Reading a nanobody interface with a Rhizobium DUF6894 protein

A patch of strands and loops that mixes nonpolar side chains with acids, amides and exposed backbone poses a chemical problem. A binder must cover the greasy parts while compensating the polar groups for the water it displaces. Here the patch belongs to a DUF6894 family protein from Rhizobium, possibly one domain of it, and the binder is a nanobody. All structures and binding effects below are computed, and none has been measured.

Target sequence: MPKFYLHIVYADRIVPDLEGISFTDLEEAKQEARDSLPDLVAQALLSRRPDIPLAINICNANGDAVASVATDAAIPQLSPAAPPASGGGPGNGR

Starting nanobody: QVQLVESGGGSVQAGGSLRLSCAASGYTSSINAIAWFRQAPGKGDERVAVINIISGNTNYADSVKGRFTISQDNAKNTVYLQMNSLKPEDTALYYCASMSVLGYNYGYSNWGQGTQVTVSS

Structure prediction before any mutation:
Amino acid sequence: MPKFYLHIVYADRIVPDLEGISFTDLEEAKQEARDSLPDLVAQALLSRRPDIPLAINICNANGDAVASVATDAAIPQLSPAAPPASGGGPGNGR
Amino acid sequence: QVQLVESGGGSVQAGGSLRLSCAASGYTSSINAIAWFRQAPGKGDERVAVINIISGNTNYADSVKGRFTISQDNAKNTVYLQMNSLKPEDTALYYCASMSVLGYNYGYSNWGQGTQVTVSS
Repeated sequence: MPKFYLHIVYADRIVPDLEGISFTDLEEAKQEARDSLPDLVAQALLSRRPDIPLAINICNANGDAVASVATDAAIPQLSPAAPPASGGGPGNGR
Repeated sequence: QVQLVESGGGSVQAGGSLRLSCAASGYTSSINAIAWFRQAPGKGDERVAVINIISGNTNYADSVKGRFTISQDNAKNTVYLQMNSLKPEDTALYYCASMSVLGYNYGYSNWGQGTQVTVSS
């Protein structure tokens, strides 16, 4: 089973997943990232200085970034409309 | 190693536009995000825009929201900064930096040398 690393990417830093998790495939890793983001956002909103992550980036064992789950894609309430044209990624709507 | 090279700087009158480019080379598959920074004379660094190059998500400094747009061309390993409605206060050395998880620096660990932008009244 391939191992993936689910890193939390902020505007100014990465909080790395140093241990990694074995998944059946990349889609399972993406689903884990989707499931994690609501709790991360909730915790950030409760903090004194809210710092909302941009995304969870999914890296393979070689360190390649192979997928990403954007925060507003994982929490539809944050992005109910079509995303702005800046950035241009197809994942912005989820 | 990742190398970043900026281009597109120059002089422009207030109200004008410029487009900066940040070309990445080397181990580019490790890059998670690219940001544009600027340093005005006698001031510290300011992060003006960042893009998660995998997801496309962006974040902007309040000072440039609505005027600057960060974007990418993944086929060319290049990130752009479109700067519109330029003001003299935007005069600075603009440089890009990348974040990756390689090594022990999980902030911005690779830096370009910069390109000068001068906005005259």

Residues are numbered sequentially along each chain, without an antibody numbering scheme. Edits are always in the binder, mostly in its recognition loops, CDR1 to CDR3. Each variant is built on and compared with the reference, the best design so far, which is initially the starting nanobody.

The first variant is Y27R+I54V+S100D. In CDR1, Tyr27 hydrogen bonds to the target's Asp64 and Asn62 backbone. In CDR2, Ile54 rests against target Ala65, Ala67 and Ser68, while Ser100 in CDR3 grazes target Ile14. The combination is predicted to be beneficial and becomes the reference. Arg27 keeps the backbone bond but not the one to Asp64, Val54 trades Ala65 for target Asn57, and Asp100 stays peripheral. Positive charge near Asp64 may help, but no single edit can take the credit.

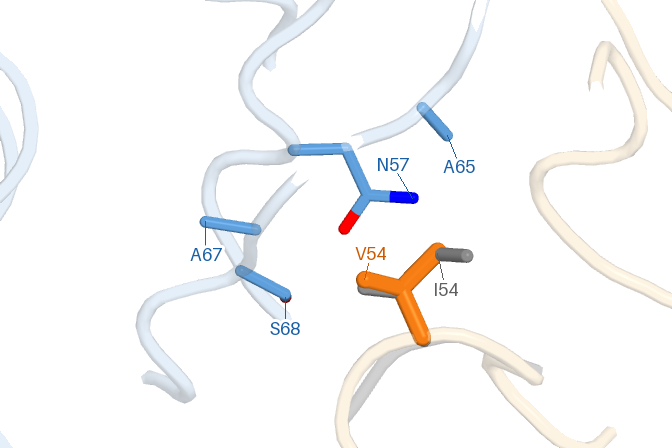
I54V is shown by target Asn57, Ala65, Ala67 and Ser68, with the old side chain gray, the new one orange and target residues blue. In every panel, a dashed line is a polar contact in that particular model; only those that persist from model to model count as bonds in the text.

Y108M replaces a CDR3 tyrosine that hydrogen bonds to the backbone of target Ala11 and lies against Ala11 and Asp12. The variant is far less likely to bind, by the model, which finds no reliable placement for it. Methionine offers neither ring nor hydroxyl, and this target loop probably needs one or both.

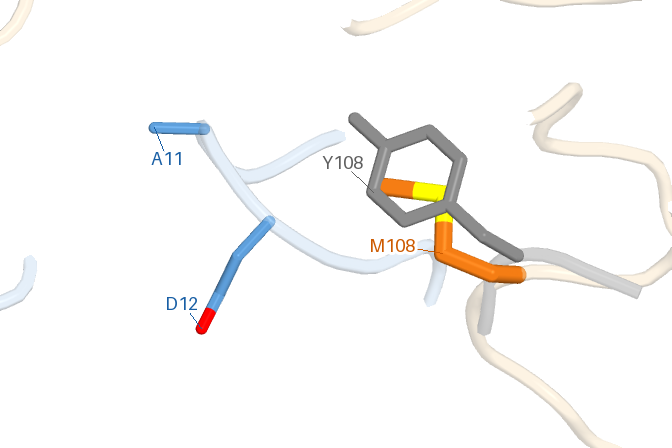
Y108M is shown with target Ala11 and Asp12.

S29N+I31L+Y108K pairs two CDR1 edits with a different replacement for Tyr108. Ser29 touches and hydrogen bonds to target Asp64, and bonds backbone to backbone with Ala65, which Ile31 only brushes. By the score, the result is far inferior. No trustworthy complex emerges, and the three edits cannot be separated here.

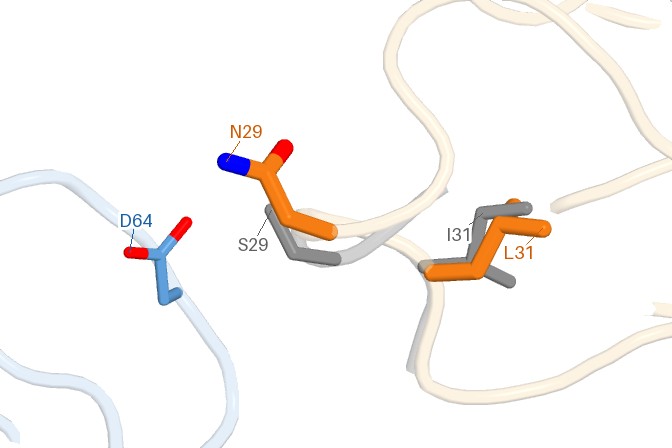
S29N and I31L are overlaid on the reference pose near target Asp64.

V101H changes a CDR3 valine that sits against target His7 and Ile14. The edit is predicted to be deleterious. Histidine keeps both partners and also reaches target Cys59 and Gly63, so more contact need not mean a better design. Its polar ring may suit this spot less than a compact hydrocarbon does.

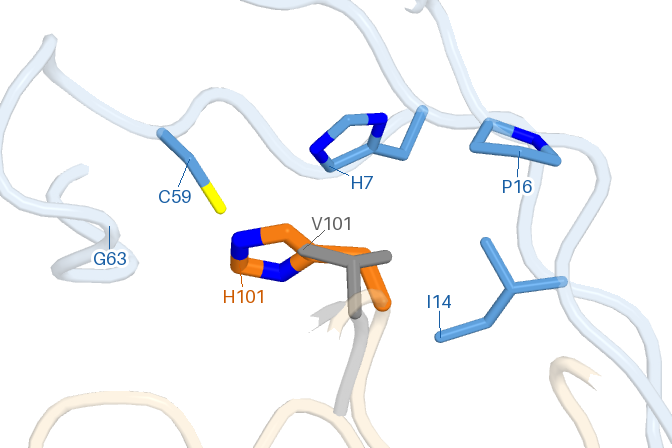
V101H is shown among target His7, Ile14, Pro16, Cys59 and Gly63.

N57R edits the binder's own Asn57, in CDR2, which touches target Ala70 and hydrogen bonds to Asp72. This variant is much inferior by the score. Arginine retains Ala70 and forms a salt bridge with Asp72. Elsewhere, binder Val54 gains target Ala65, but binder Tyr106 loses its packing on Ile14. Accommodating the long side chain may shift the nanobody at a cost the salt bridge cannot repay.

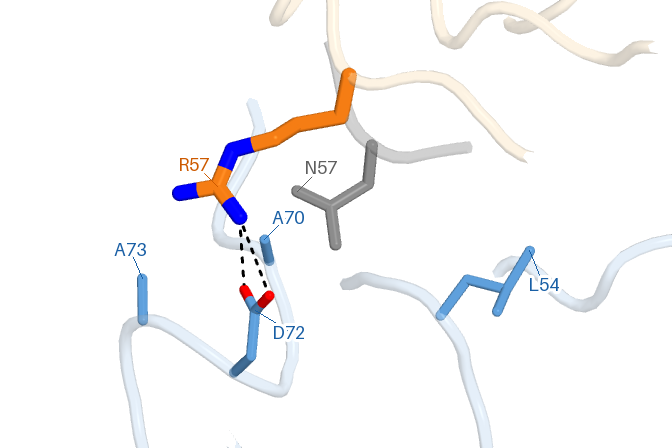
N57R is shown with target Leu54, Ala70, Asp72 and Ala73.

D100F puts an aromatic ring where Asp100 makes only glancing contact with target Ile14. The model makes binding far less likely and yields no dependable pose. So slight a contact does not explain this. Since serine and aspartate both fit, a bulky nonpolar group may disturb the shape of CDR3.

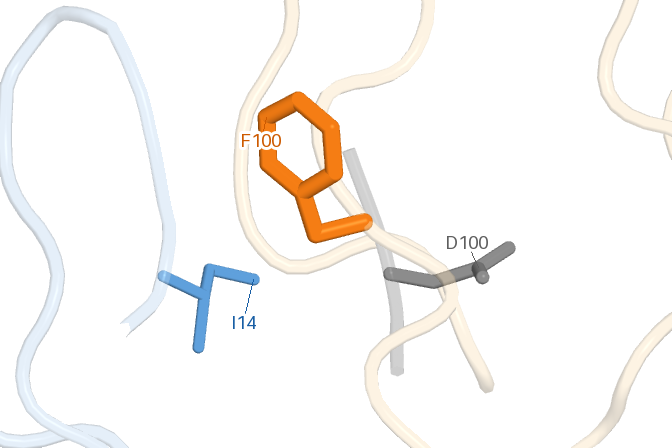
D100F is overlaid on the reference pose beside target Ile14.

R27L+S29I+Y108M makes three positions nonpolar. Arg27 bonds to the target's Asn62 backbone, Ser29 to Asp64 and Ala65, and Tyr108 to the Ala11 backbone. The set is predicted to be strongly deleterious, and its placement is uncertain. Y108M does comparable harm alone, so we learn little about the CDR1 edits.

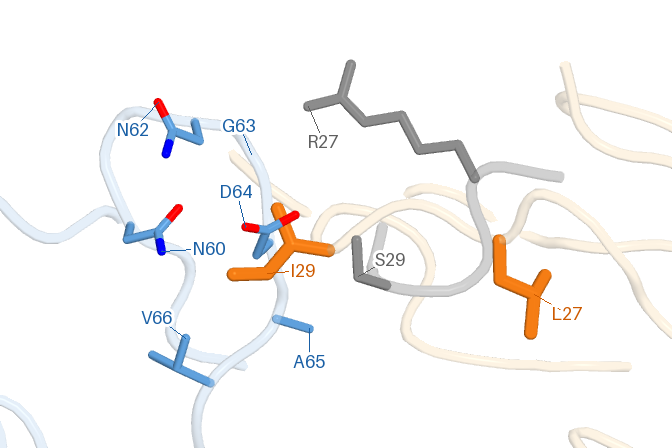
S29I and R27L are overlaid on the reference pose near target Asn62, Gly63, Asp64 and Ala65.

N32D+Y108S again alters Tyr108, the partner of target Ala11 and Asp12. In CDR1, Asn32 lies against target Ile14 and Asn57, bonding to the latter through both side chain and backbone. The pair scores as far inferior, without a credible pose. Charge beside Ile14 could be costly, and serine is probably too short to replace tyrosine, but either edit might be responsible.

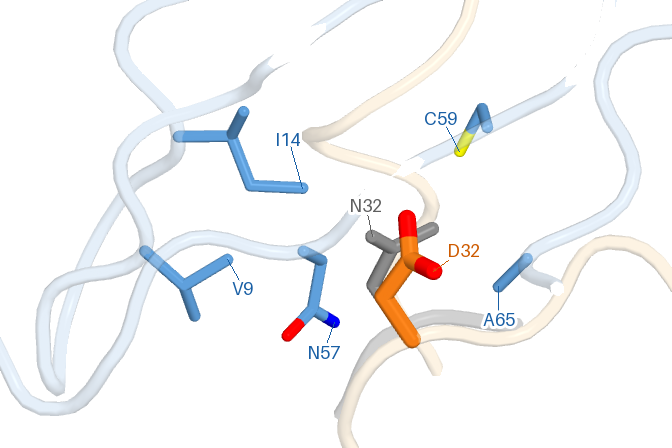
N32D is overlaid on the reference pose among target Val9, Ile14, Asn57, Cys59 and Ala65.

Y108K now appears alone, replacing the tyrosine at target Ala11 and Asp12. Its predicted effect is severely deleterious, with no settled complex. Lysine could in principle pair with Asp12, but a flexible charged chain apparently cannot substitute for a rigid ring and hydroxyl. This edit would suffice to explain the S29N+I31L+Y108K result.

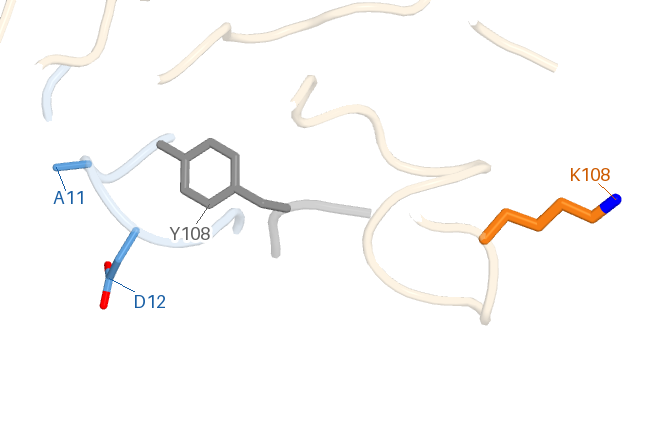
Y108K is overlaid on the reference pose beside target Ala11 and Asp12.

V101T swaps a methyl for a hydroxyl in the valine facing target His7 and Ile14. By the model, the variant is less likely to bind. Threonine keeps both contacts and nearly the same shape, which points to polarity as the cost, in agreement with the histidine result.

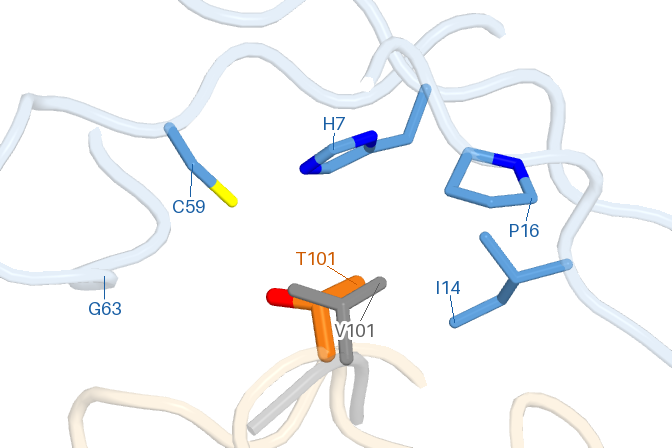
V101T is shown among target His7, Ile14, Pro16, Cys59 and Gly63.

S29K+N57R places positive charges by two target acids, Asp64 (bonded to binder Ser29) and Asp72 (bonded to binder Asn57). The outcome is far inferior by the score. Lys29 keeps the packing and the Ala65 backbone bond but loses the hydrogen bond to Asp64, while Arg57 bridges to Asp72 and leaves Ala70. Binder Val54 gains target Ala65, but binder Tyr106 and Tyr108 lose packing on Ile14 and Ala11, respectively. N57R is very costly alone, so the lysine's share is unclear.

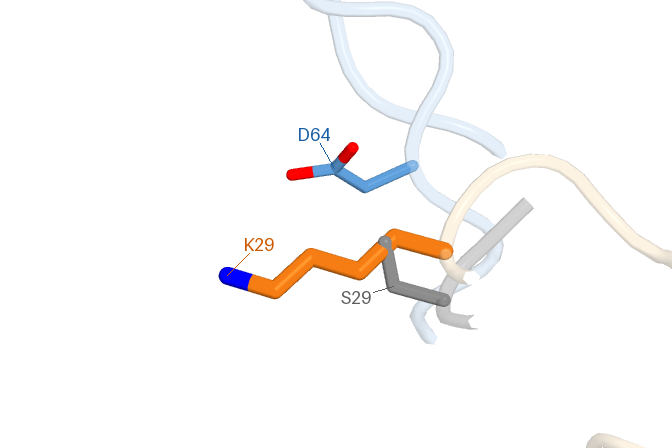
S29K is shown beside target Asp64.

S29K+N57I+M99W touches all three loops. Binder Ser29 meets target Asp64 and Ala65, binder Asn57 meets Ala70 and Asp72, and Met99 in CDR3 lies along Arg13 and Ile14. The variant is much less likely to bind, by the model, and cannot be placed reliably. Crowding by tryptophan and lost hydrogen bonds are both plausible causes.

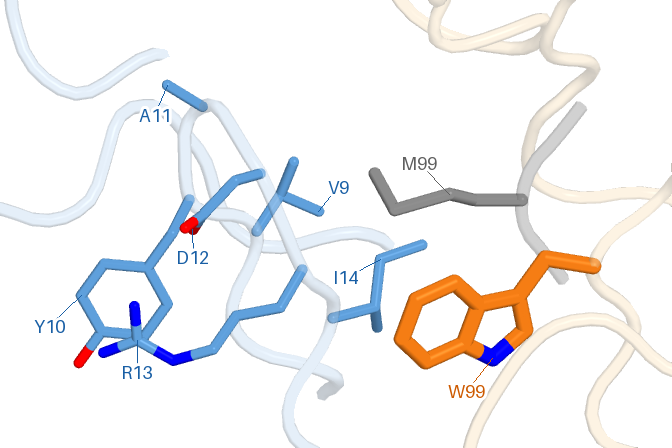
M99W is shown along target residues Val9 to Ile14.

I51A shortens a CDR2 residue that has no consistent contact with the target. It is predicted to be beneficial, and this variant becomes the reference. Alanine makes no steady contact either, so the interface offers no direct explanation. Altered packing within the nanobody might let CDR2 settle differently.

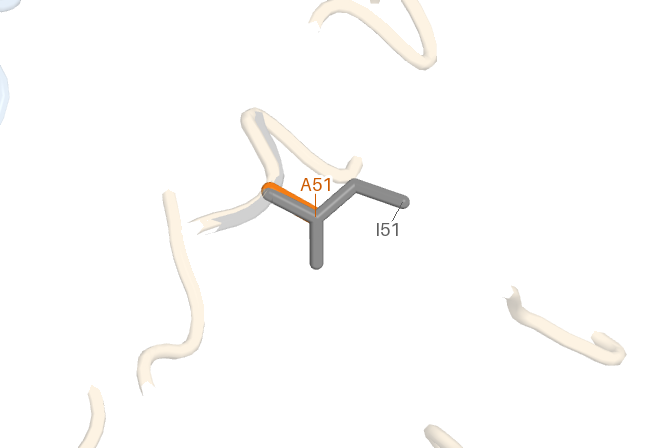
I51A is shown with no target residue close enough to draw.

S30N+V101W changes Ser30, which skims target Gly63 and Asp64 from CDR1, and Val101, the partner of His7 and Ile14. The score marks it far inferior, and no convincing pose results. Tryptophan may overfill the valine's space, although S30N is not tested separately.

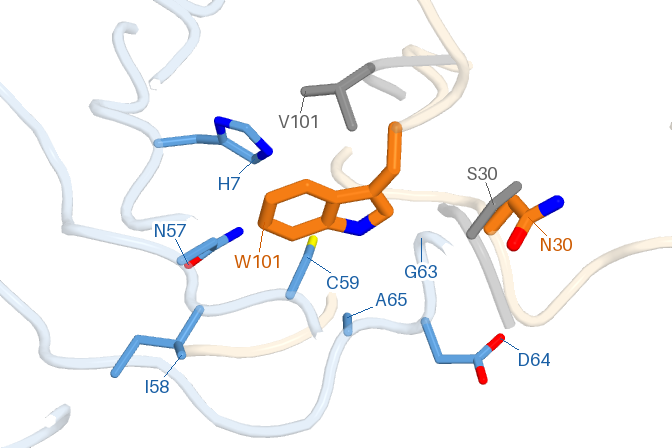
V101W and S30N are shown near target His7, Cys59, Gly63, Asp64 and Ala65.

N57M+M99N exchanges side chain types between two sites. In this reference, binder Asn57 touches target Ala70, and Met99 runs along target Asp12, Arg13 and Ile14. The exchange is predicted to be highly deleterious, leaving the binding geometry unresolved. Asparagine may be too short and polar to cover that stretch, but the methionine at 57 could also contribute.

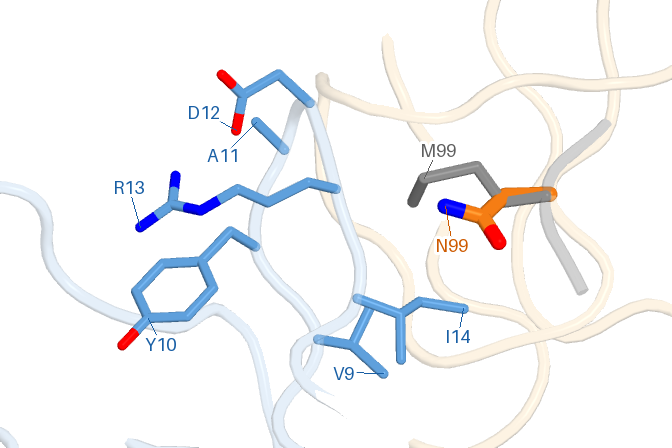
M99N is overlaid on the reference pose along target residues Val9 to Ile14.

R27H+N32T+N52Y alters a polar network. Arg27 bonds to the target's Asn62 backbone and, in this reference, forms a salt bridge with Asp64. Asn32 touches target Ile14, and both it and Asn52 in CDR2 bond to target Asn57. Binding becomes far less likely, by the model, with no secure pose. Tyrosine might crowd target Asn57, though the edits remain confounded.

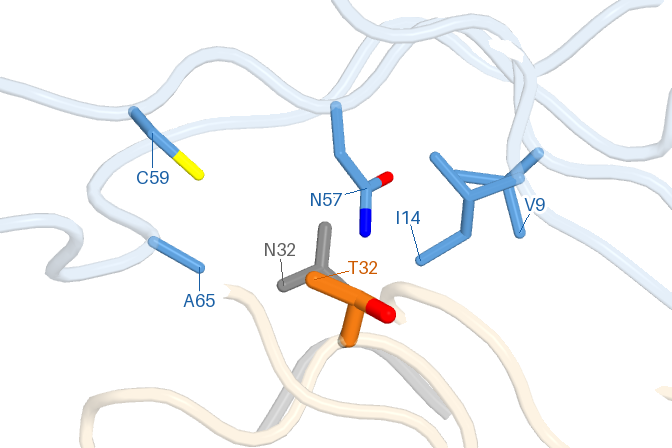
N32T is overlaid on the reference pose among target Val9, Ile14, Asn57, Cys59 and Ala65.

Y106N replaces a CDR3 tyrosine that covers target Ile14 and Pro16 and bonds backbone to backbone with Ile14. The variant is far inferior by the score and lacks a reliable pose. Asparagine could still make the backbone bond, so the ring's nonpolar packing is probably what holds this segment in place.

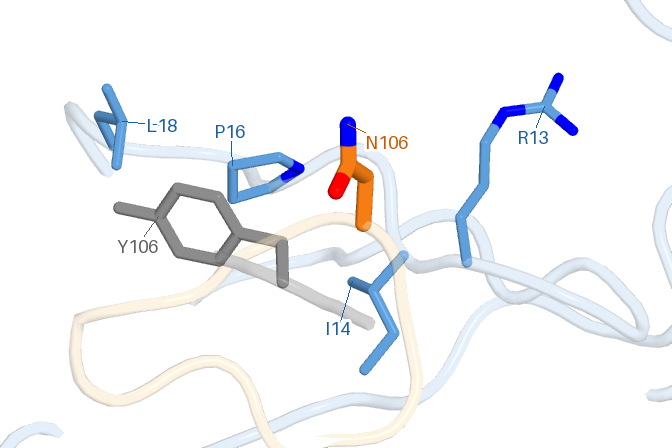
Y106N is overlaid on the reference pose by target Arg13, Ile14, Pro16 and Leu18.

N32L+S55G changes Asn32, which touches target Ile14 and bonds to target Asn57, and Ser55 in CDR2, which lightly contacts Ala55, Ser68 and Ala70. The pair is predicted to be beneficial and becomes the reference. Leu32 gives up the side chain bond to target Asn57, keeps the backbone bond, and nestles against His7, Val9 and Ile14. Gly55 just grazes Ser68, while binder Asn52 gains a bond to Ser68 and Val54 gains packing on Ala65. Leucine plausibly fills a nonpolar patch and glycine may relax CDR2, but neither is tested alone.

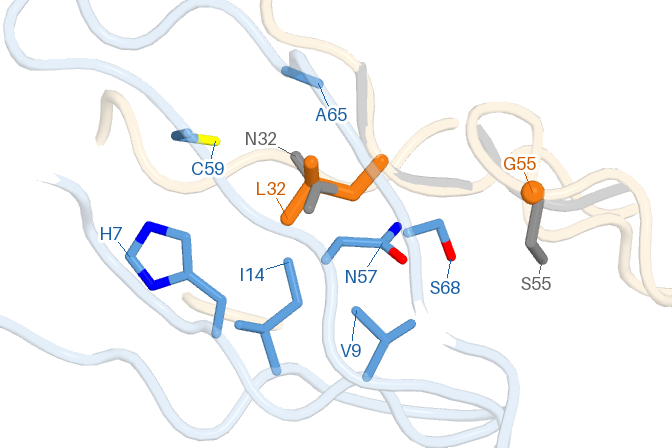
N32L and S55G are shown near target His7, Val9, Ile14, Asn57 and Ser68, with the old binder overlaid on the new pose.

This last reference is the best design overall, carrying Y27R+N32L+I51A+I54V+S55G+S100D. It is far superior to the start by the score, and its interface is predicted with confidence.

Final nanobody: QVQLVESGGGSVQAGGSLRLSCAASGRTSSILAIAWFRQAPGKGDERVAVANIVGGNTNYADSVKGRFTISQDNAKNTVYLQMNSLKPEDTALYYCASMDVLGYNYGYSNWGQGTQVTVSS

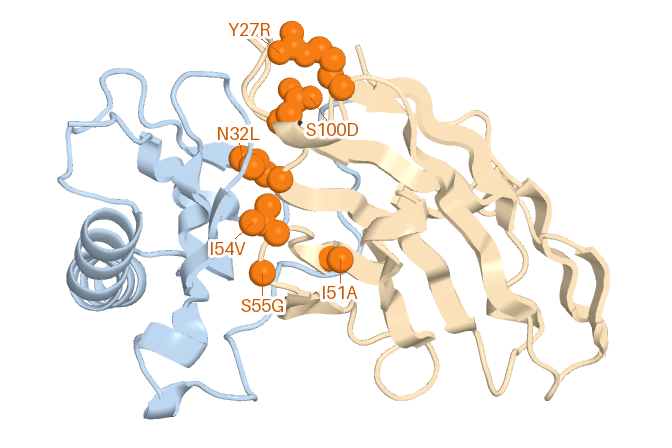
The final complex is shown with the target pale blue, the binder pale orange and side chains that differ from the start as orange spheres.

The predictions favor a binder that surrounds target Ile14 with fitted nonpolar groups: Leu32, Met99, a compact Val101 and the ring of Tyr106. They also favor Tyr108 at the target's Ala11 and Asp12 loop, which binder framework residues Arg47 and, with CDR2 beginning just beyond it, Val50 help to cover. Single edits give the firmest support to Val101 and the two tyrosines. Around this core, the favored design keeps short polar side chains, with Ser29 at target Asp64, Asn52 at target Asn57 and Ser68, and binder Asn57 at target Ala70 and the Leu54 backbone. It also has small residues at binder positions 51, 54 and 55. The predictions argue against replacing either tyrosine, adding polarity at 101, placing a bulky ring at 100, or reaching for target acids with long cations at 57 or 108.